User: How can an antibody grip a surface where acidic and basic side chains lie among exposed hydrophobic ones? My target is a Lutibacter dinitrogenase iron-molybdenum cofactor biosynthesis domain-containing protein, and the binder is an Fv.

Target: MKIAIPTNDRISIAKRTGRAEEFAIYIIEKGEIVALDYQKNTHSHDDGTSEHHHDAHHSHEHGEHNHDELLEIFKDIDVLLVRAIGKHMRATLKKGNINYQLVKIDTISDLIENYLNS

Starting design: VH: QVQLQQSGPRLVRPSQTLSLTCAISGDSDSSVKKYDSWIRQSPSRGLEWLGRTLVDDRVYNDYAVSVKSRITVNPDTSRNQFTLQLNSVTPEDTALYYCARTDRSRDSRSSAFQYWGQGTLVTVSS VL: QSALTQPASVSGSPGQSITISCTGTSSGAELLNYVSWYQQHPDKAPKVLLYEVSKRPSGVSSRFSGSKSGNTASLTISGLQAEDQADYHCSSELGIPTDVFGGGTKLTVL

The two are predicted to dock like this:
């Protein structure tokens, strides 16, 4: 089982999933953590760059590329854990058939422990 | 050239609080995230990571399950220091204690403990 | 009790090459992409030799090299010298919340 968690600091879950610096990828087998990887979100720093945020002038081509990169990160995960999710991100995850779960726990270590015990 | 200098008592009685301080000098790179950890070493357990602090947009802390109920790691940015408090110690907490710093760039997938303090042997005994 | 297994001791003669292994759990192998290695002389703090399996910090001799195959990372010391006699530790991000260390390997130079 693969669990993805957005993070900016590797200690806490990032509240803005699409702008998170990284995704922590936990591999779980028989209820135990057997692997942990960090995958970079290549667009976490594009907030202020208008040309690369795919304005209406070039909307179809650029928007699809950003979605494809996020969906590539998530293609093999079983669940994405998020604190919050906006309408745009929800639509993106639905397009890619990516399961997600809203969570209230902030610290990643507590969050994973709680998930494994539920 | 980052340097870590430890201080604190070397003898602590059972049930008391172990307190150590790590002073950091020579820190010049503001572009990396700086994780400040406490690690201890004993013949029976080897090296054991205890916990860390990261000062970023706020203070973040993360603790090993084995000590989570008893540990606090506090940064003091005004003095460029961080501290360990380990409550309710027993003789099993006797160890050589190190502070260590990990510098993590945005582009790094992994990090190491690049800088270490000199070590403080703490004995917990009556 | 460590999730990372190292041999307790290894030995070699000056000029030889030796290899120290660090083995994680049998599943999921990709975790060992983030292995670090530390050298520790008696009464001294550990010193990082390698990170991210094979990357050497500035000032570390090229006699120290690292590799990974499956769920096993390896530190190789070529051209063994007397000052290489020390303890060697591997570490990786295997558990919650963070880094774990192997049990350590004592290298004796004969």
């Amino acid at each position: 089982m693969k669990i993805a968690i957005p993070t900016n600091d590797r200690i806490s879950i990032a509240k803005r999933t699409g702008r998170a610096e990284e995704f922590a990828i936990y591999i779980i087998e028989k209820g135990e953590i057997v692997a942990l990887d960090y995958q970079k979100n290549t667009h976490s720093h594009d907030d202020g760059t208008s040309e690369h945020h795919h304005d209406a002038h070039h909307s179809h081509e650029h928007g699809e590329h950003n979605h494809d990169e996020l969906l590539e990160i998530f293609k093999d995960i079983d669940v994405l854990l998020v604190r919050a999710i906006g309408k745009h991100m929800r639509a993106t995850l639905k397009k890619g058939n990516i399961n997600y779960q809203l969570v209230k726990i902030d610290t990643i270590s507590d969050l994973i422990e709680n998930y494994l015990n539920s | 050239q980052v340097q870590l200098q430890q201080s604190g008592p070397r003898l602590v009685r059972p049930s008391q609080t172990l307190s150590l301080t790590c002073a950091i000098s020579g820190d010049s790179d503001s572009s990396v995230k700086k994780y400040d950890s406490w690690i201890r070493q004993s013949p029976s357990r080897g090296l054991e990571w205890l916990g860390r602090t990261l000062v970023d947009d706020r203070v973040y802390n993360d603790y090993a399950v084995s000590v989570k109920s008893r540990i606090t790691v506090n940064p003091d940015t005004s003095r460029n220091q961080f501290t360990l408090q380990l409550n309710s110690v027993t003789p099993e907490d006797t160890a050589l204690y190190y502070c260590a710093r990990t510098d993590r760039s945005r582009d790094s997938r992994s990090s190491a403990f690049q800088y270490w303090g000199q070590g403080t042997l703490v004995t917990v005994s009556s | 009790q460590s999730a990372l297994t190292q041999p307790a001791s290894v030995s070699g003669s000056p000029g030889q090459s030796i290899t120290i292994s660090c083995t994680g759990t049998s599943s999921g192998a990709e975790l060992l992409n983030y292995v670090s290695w530390y050298q520790q002389h008696p009464d001294k703090a550990p010193k990082v030799l390698l990170y991210e399996v094979s990357k050497r910090p500035s000032g570390v001799s090229s006699r120290f090299s690292g590799s990974k195959s499956g769920n096993t990372a390896s530190l190789t010391i070529s051209g063994l010298q007397a000052e290489d006699q020390a303890d060697y530790h591997c570490s990786s991000e295997l558990g919650i919340p963070t880094d774990v260390f192997g049990g350590g390997t004592k290298l004796t130079v004969l």

Reply: It has to cover nonpolar groups while leaving charges with partners or water. Every structure and outcome here comes from computation, with no laboratory measurement behind it. Each trial is compared with the baseline, the best design so far. Numbering runs sequentially along each chain; binder residues carry VH or VL, and unprefixed residues are the target's.

User: How does binding shift, if at all, with VH R106N/VL G28F?

Reply: It shifts sharply downward in the prediction. In the baseline, VH R106 rests against target H45, and VL G28 grazes V34. The variant has no reliable placement, so its contacts are unknown. Shortening the arginine or crowding the glycine's position could be responsible.

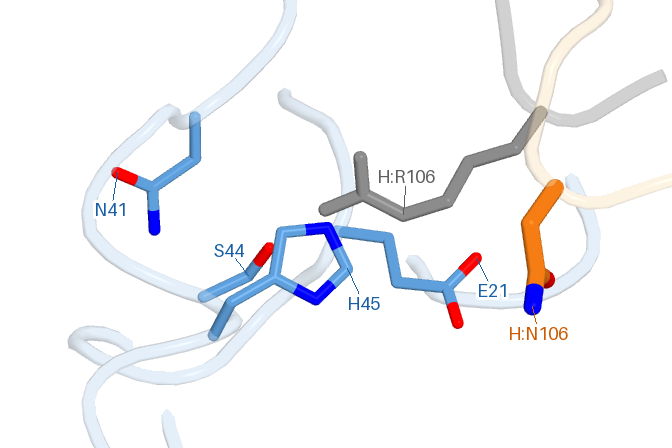
VH R106N is shown with the old side chain gray, the new one orange, and target E21, N41, S44 and H45 blue. Dashes in these pictures mark polar contacts in a single prediction; the discussion ignores those that don't recur across predictions.

User: Would VH R104Y/VL I96L likely compromise the binder's hold?

Reply: Yes, the predicted hold is far weaker. VH R104 forms a salt bridge with target E22, which tyrosine cannot keep. VL I96 nestles among Y26, I33, S109 and I112, where leucine's different branching may fit poorly. No dependable pose emerges to test either idea.

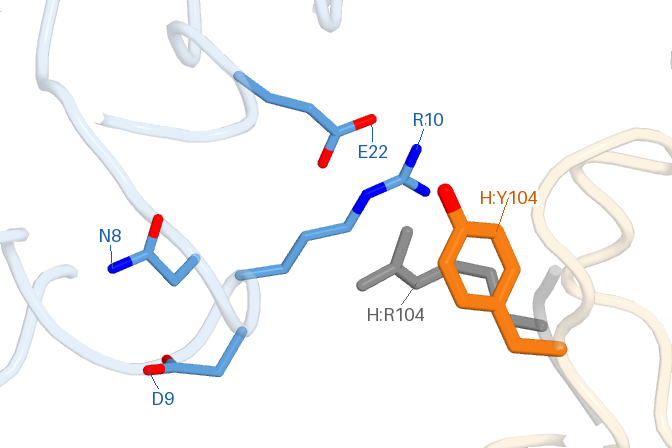
VH R104Y is overlaid on the baseline pose beside target N8, D9, R10 and E22.

User: Is the VH D107L/VL L94I variant a stronger binder?

Reply: No, it is predicted to be much weaker. VH D107 hydrogen-bonds through its backbone to target K40, and VL L94 only brushes I33. Those contacts don't explain so large a loss, and the variant's placement is uncertain.

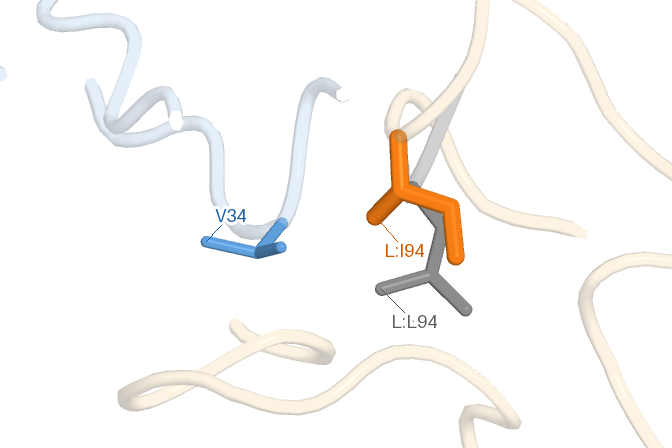
VL L94I appears with target V34.

User: Which way does binding move with VH D107Q/VH S110D/VL Y34R/VL E93M?

Reply: Computed binding moves far downward, leaving no trustworthy pose. VL Y34 lies against target D37 and hydrogen-bonds to it, while the other three make backbone or glancing contacts. Arginine may be a poor substitute for that ring despite its attractive charge, but four edits share the result.

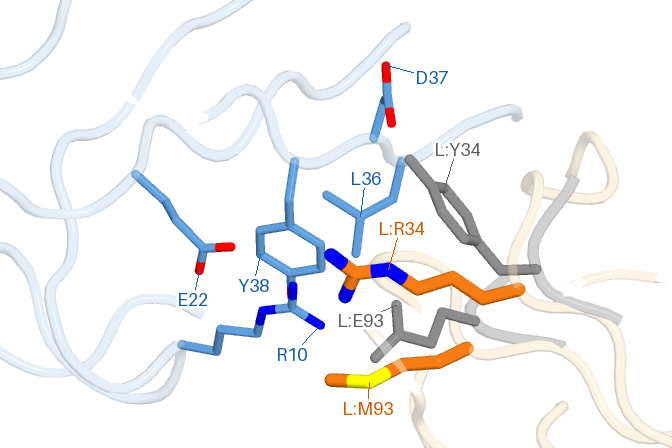
VL Y34R/VL E93M is overlaid on the baseline pose near target R10, L36, D37 and Y38.

User: Would VH R106S/VL G28D loosen the hold?

Reply: Yes, it is expected to loosen greatly, and the new contacts cannot be assigned. These are the positions beside target H45 and V34 from the first trial. Since they again change together, either could be the sensitive one.

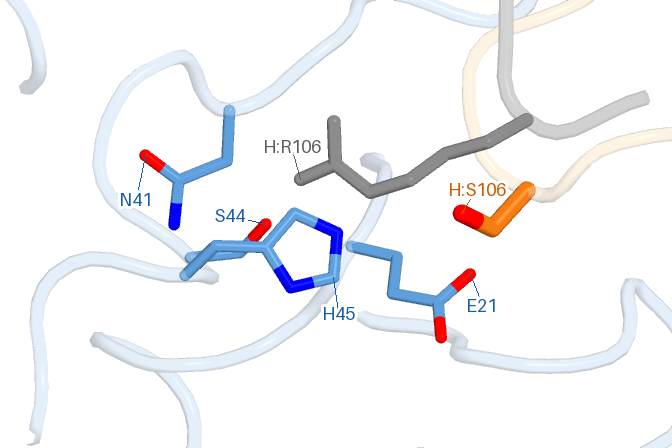
VH R106S is superimposed on the baseline pose with target E21, N41, S44 and H45.

User: Does VH L54F/VH S108Y make a stronger binder?

Reply: No, a far weaker one is predicted. VH L54 leans on target D9, and VH S108 skims R10, E22 and K40. Aromatic rings may crowd these polar surroundings, though without a settled pose that remains an inference.

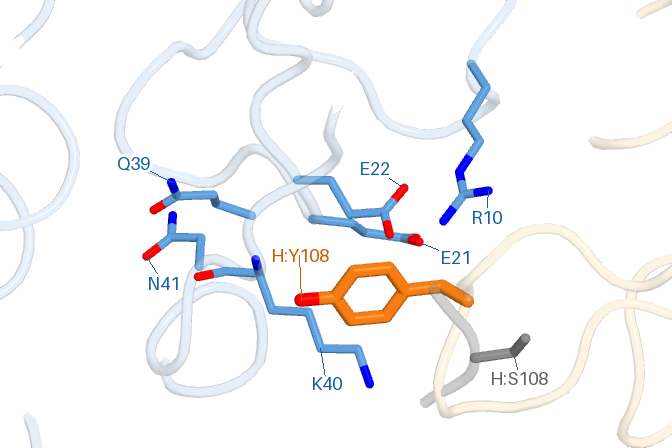
VH S108Y is overlaid on the baseline pose near target R10, E21, E22 and K40.

User: How does binding respond to VH L54M/VH R58T/VL S27T/VL Y34K?

Reply: Modelled binding falls steeply. The original residues meet target D9, D106, E29 and D37, respectively, and the variant finds no clear placement. Losing the VH R58 salt bridge could matter, as could again trading the VL Y34 ring for a flexible cation.

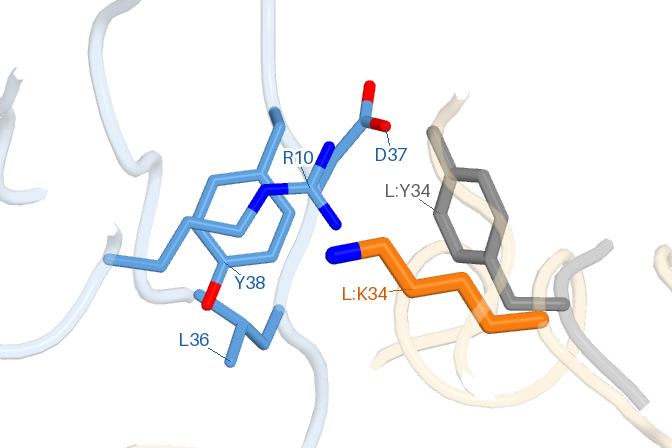
VL Y34K is superimposed on the baseline pose with target R10, L36, D37 and Y38.

User: Would VH D56K/VH R104W/VL E30G/VL E93D compromise the hold?

Reply: Unlikely; the predicted hold tightens, and this becomes the baseline. VH K56 forms a salt bridge with target D9, and VL G30 makes a backbone-to-backbone hydrogen bond with L36, both replacing acids that had no steady partner. VL D93 hydrogen-bonds to Y38, which the longer glutamate only grazed. VH W104 rests on E22, giving up a salt bridge but also a close positive neighbor, R10. Shedding unpaired acids plausibly suits this acid-rich site, though no edit is isolated.

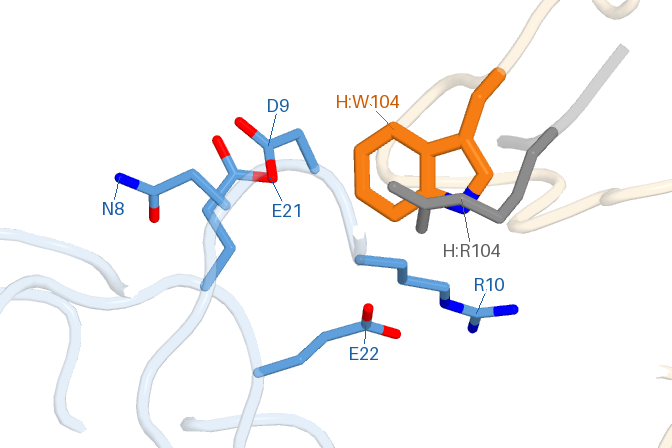
VH R104W appears with target N8, D9, R10, E21 and E22.

User: Is VH W104R/VH S108D stronger than that baseline?

Reply: Yes, it is predicted to be stronger, and both edits carry forward. VH R104 regains its salt bridge with target E22, again close to R10. VH D108 lightly touches R10, where serine had no steady contact, and may offset the clustered positive charge. Nearby, VH R109 gains a salt bridge with D37, and VH R106 a backbone hydrogen bond to K40. Either edit could drive the gain.

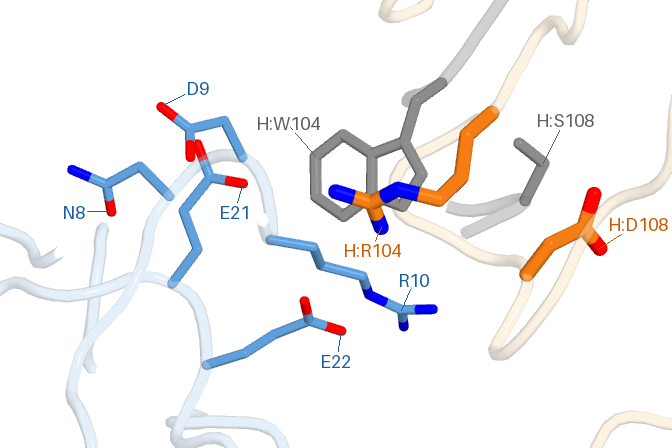
VH W104R/VH S108D appears with target N8, D9, R10, E21 and E22.

User: How does binding shift, if at all, with VH R52N/VH R104G?

Reply: It shifts far downward in the prediction, with no credible pose. VH R52 covers target I11, while VH R104 lies along R10 and pairs with E22. The shorter replacements probably lose that reach, and glycine may also make CDR-H3 floppier.

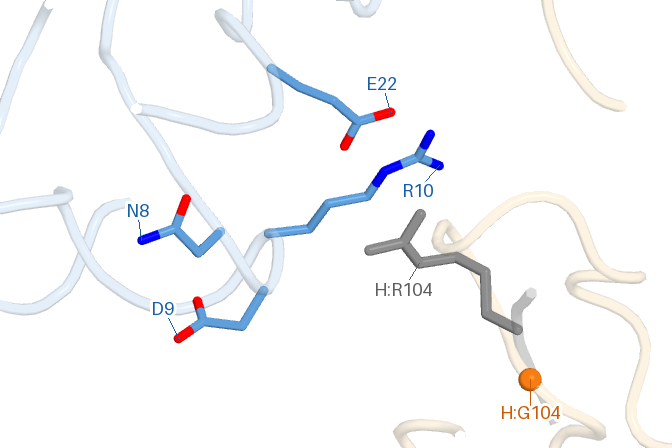
VH R104G is overlaid on the baseline pose beside target N8, D9, R10 and E22.

User: Would VH Y60L/VL G28S weaken the hold?

Reply: Unlikely; the hold is expected to tighten, making this the baseline. VH Y60 lay against target I11 and S12, whereas leucine sits against D9 and I11. VL S28 just brushes V34, as glycine did. Elsewhere, VL L31 gains contact with L36, VL I96 with S109, and VL D93 a hydrogen bond to Y38. The Fv may settle more snugly overall, though neither edit earns sole credit.

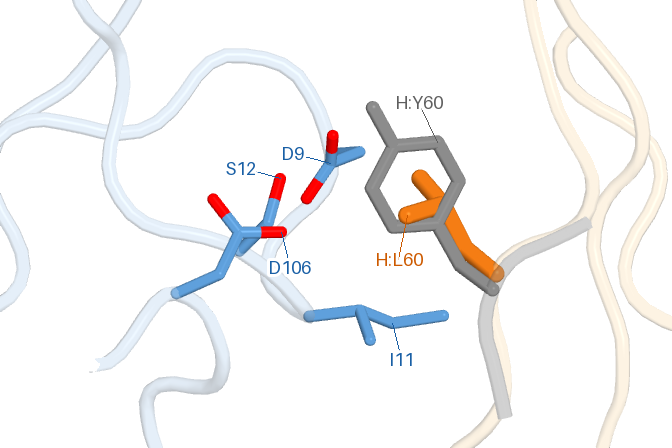
VH Y60L appears with target D9, I11, S12 and D106.

User: Is the VH R106E/VL D93E variant a stronger binder?

Reply: No, it is predicted to bind about as well, so the baseline stays. VH E106 loses arginine's salt bridge with target E21 but keeps the backbone bond to K40. VL E93 gives up the Y38 hydrogen bond and only skims L36. New packing of VH L54 on I11 and VL I96 on L116 may compensate.

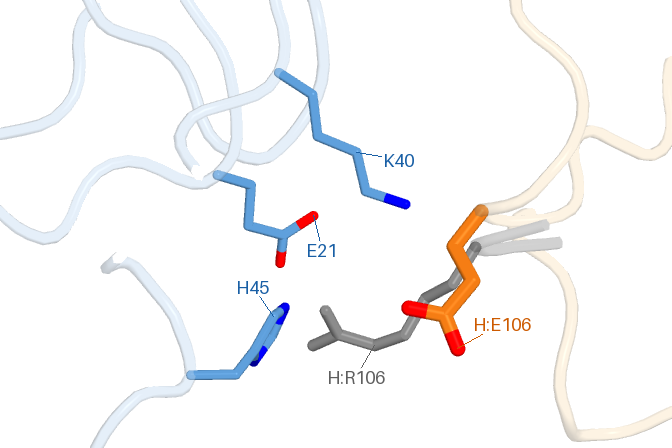
VH R106E appears with target E21, K40 and H45.

User: What happens to binding with VH Y35R/VH R104Y/VH R109P/VL I96V?

Reply: Computed binding drops sharply. VH P109 still touches target R10, but loses arginine's salt bridge with D37 and hydrogen bonds to R10 and Y38. VH Y104 trades the E22 salt bridge for a hydrogen bond, and the smaller VL V96 no longer reaches E113. VH R35 keeps tyrosine's contacts, yet VH L60 and VH D62 come off I11. Together these losses apparently outweigh new contacts elsewhere.

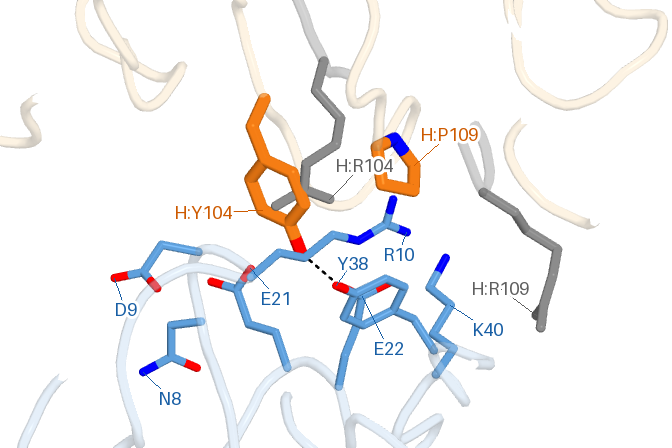
VH R104Y/VH R109P appears with target N8, D9, R10, E22 and Y38.

User: Would VH Y35K/VH R106E likely compromise the hold?

Reply: Yes, severely, according to the prediction. VH K35 still touches target I11 but loses tyrosine's hydrogen bond to the D9 backbone. VH E106 holds neither E21 nor K40, and VH L60 and VH D62 again leave I11. VH R106E was tolerated earlier, albeit with a different companion edit, so suspicion falls on losing the tyrosine.

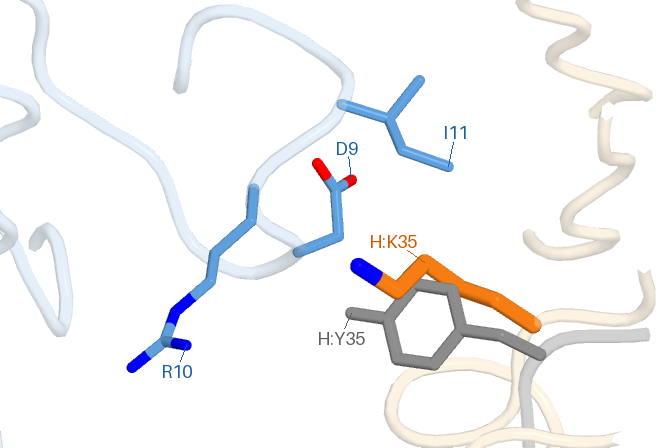
VH Y35K appears with target D9, R10 and I11.

User: Does VH K33R/VH L54F/VL G30V/VL D93K bind more strongly?

Reply: No, its predicted binding is far weaker, and its pose is unresolved. In the baseline, VH K33 pairs with target E21, VL D93 meets L36 and Y38, and the other two touch only lightly. Added bulk or the charge reversal could disturb that fit.

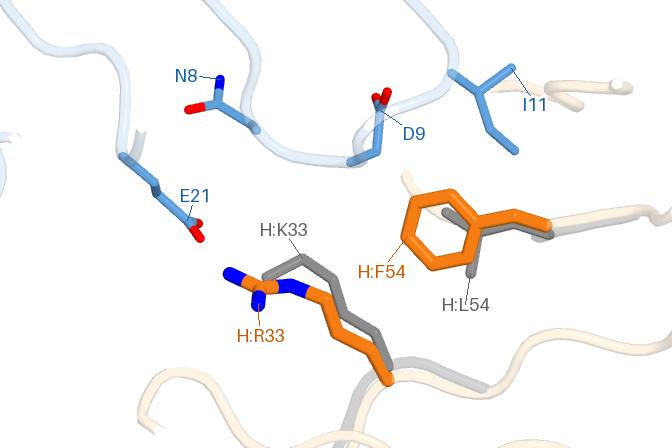
VH K33R/VH L54F is overlaid on the baseline pose near target N8, D9, I11 and E21.

User: Which design ranks highest, and what does this target want?

Reply: The best carries VH D56K/VH Y60L/VH S108D/VL G28S/VL E30G/VL E93D. Its predicted binding is far better than the start's, with moderate confidence in the modelled interface.

Final design: VH: QVQLQQSGPRLVRPSQTLSLTCAISGDSDSSVKKYDSWIRQSPSRGLEWLGRTLVKDRVLNDYAVSVKSRITVNPDTSRNQFTLQLNSVTPEDTALYYCARTDRSRDDRSSAFQYWGQGTLVTVSS VL: QSALTQPASVSGSPGQSITISCTGTSSSAGLLNYVSWYQQHPDKAPKVLLYEVSKRPSGVSSRFSGSKSGNTASLTISGLQAEDQADYHCSSDLGIPTDVFGGGTKLTVL

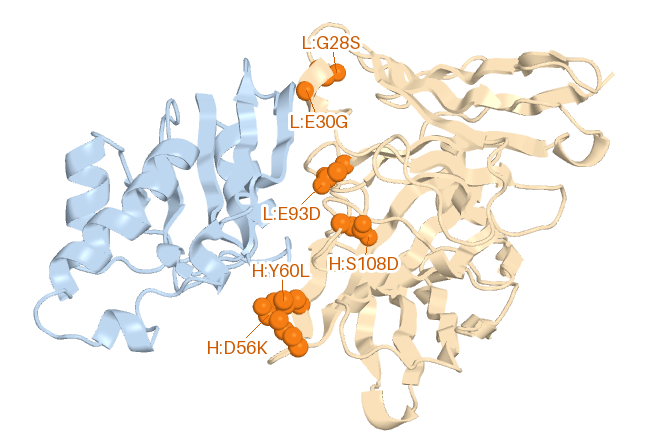
The whole complex shows the target in pale blue, the binder in pale orange, and side chains differing from the start as orange spheres.

The predictions favor enclosing target I11 with tyrosine at VH 35, arginine at VH 52 and leucine at VH 60, alongside framework VH D62. Aliphatic VL L31 and VL I96 cover the hydrophobic stretch from I33 to L36 and nearby I112, while VL Y34 and VL D93 supply hydrogen bonds to D37 and Y38.

They also favor long, basic side chains facing the target's acids: VH R104 at E22, VH R109 at D37, VH R58 at D106, VH K33 at E21, and VH K68 at D110 and E113. The bridge from VH R106 to E21 looks more negotiable.

They disfavor variants that swap VH Y35 or VL Y34 for cations, shorten VH R52 or VH R109, or put aromatic rings at VH 54 or VH 108. Because those edits always come with others, each warning is an inference.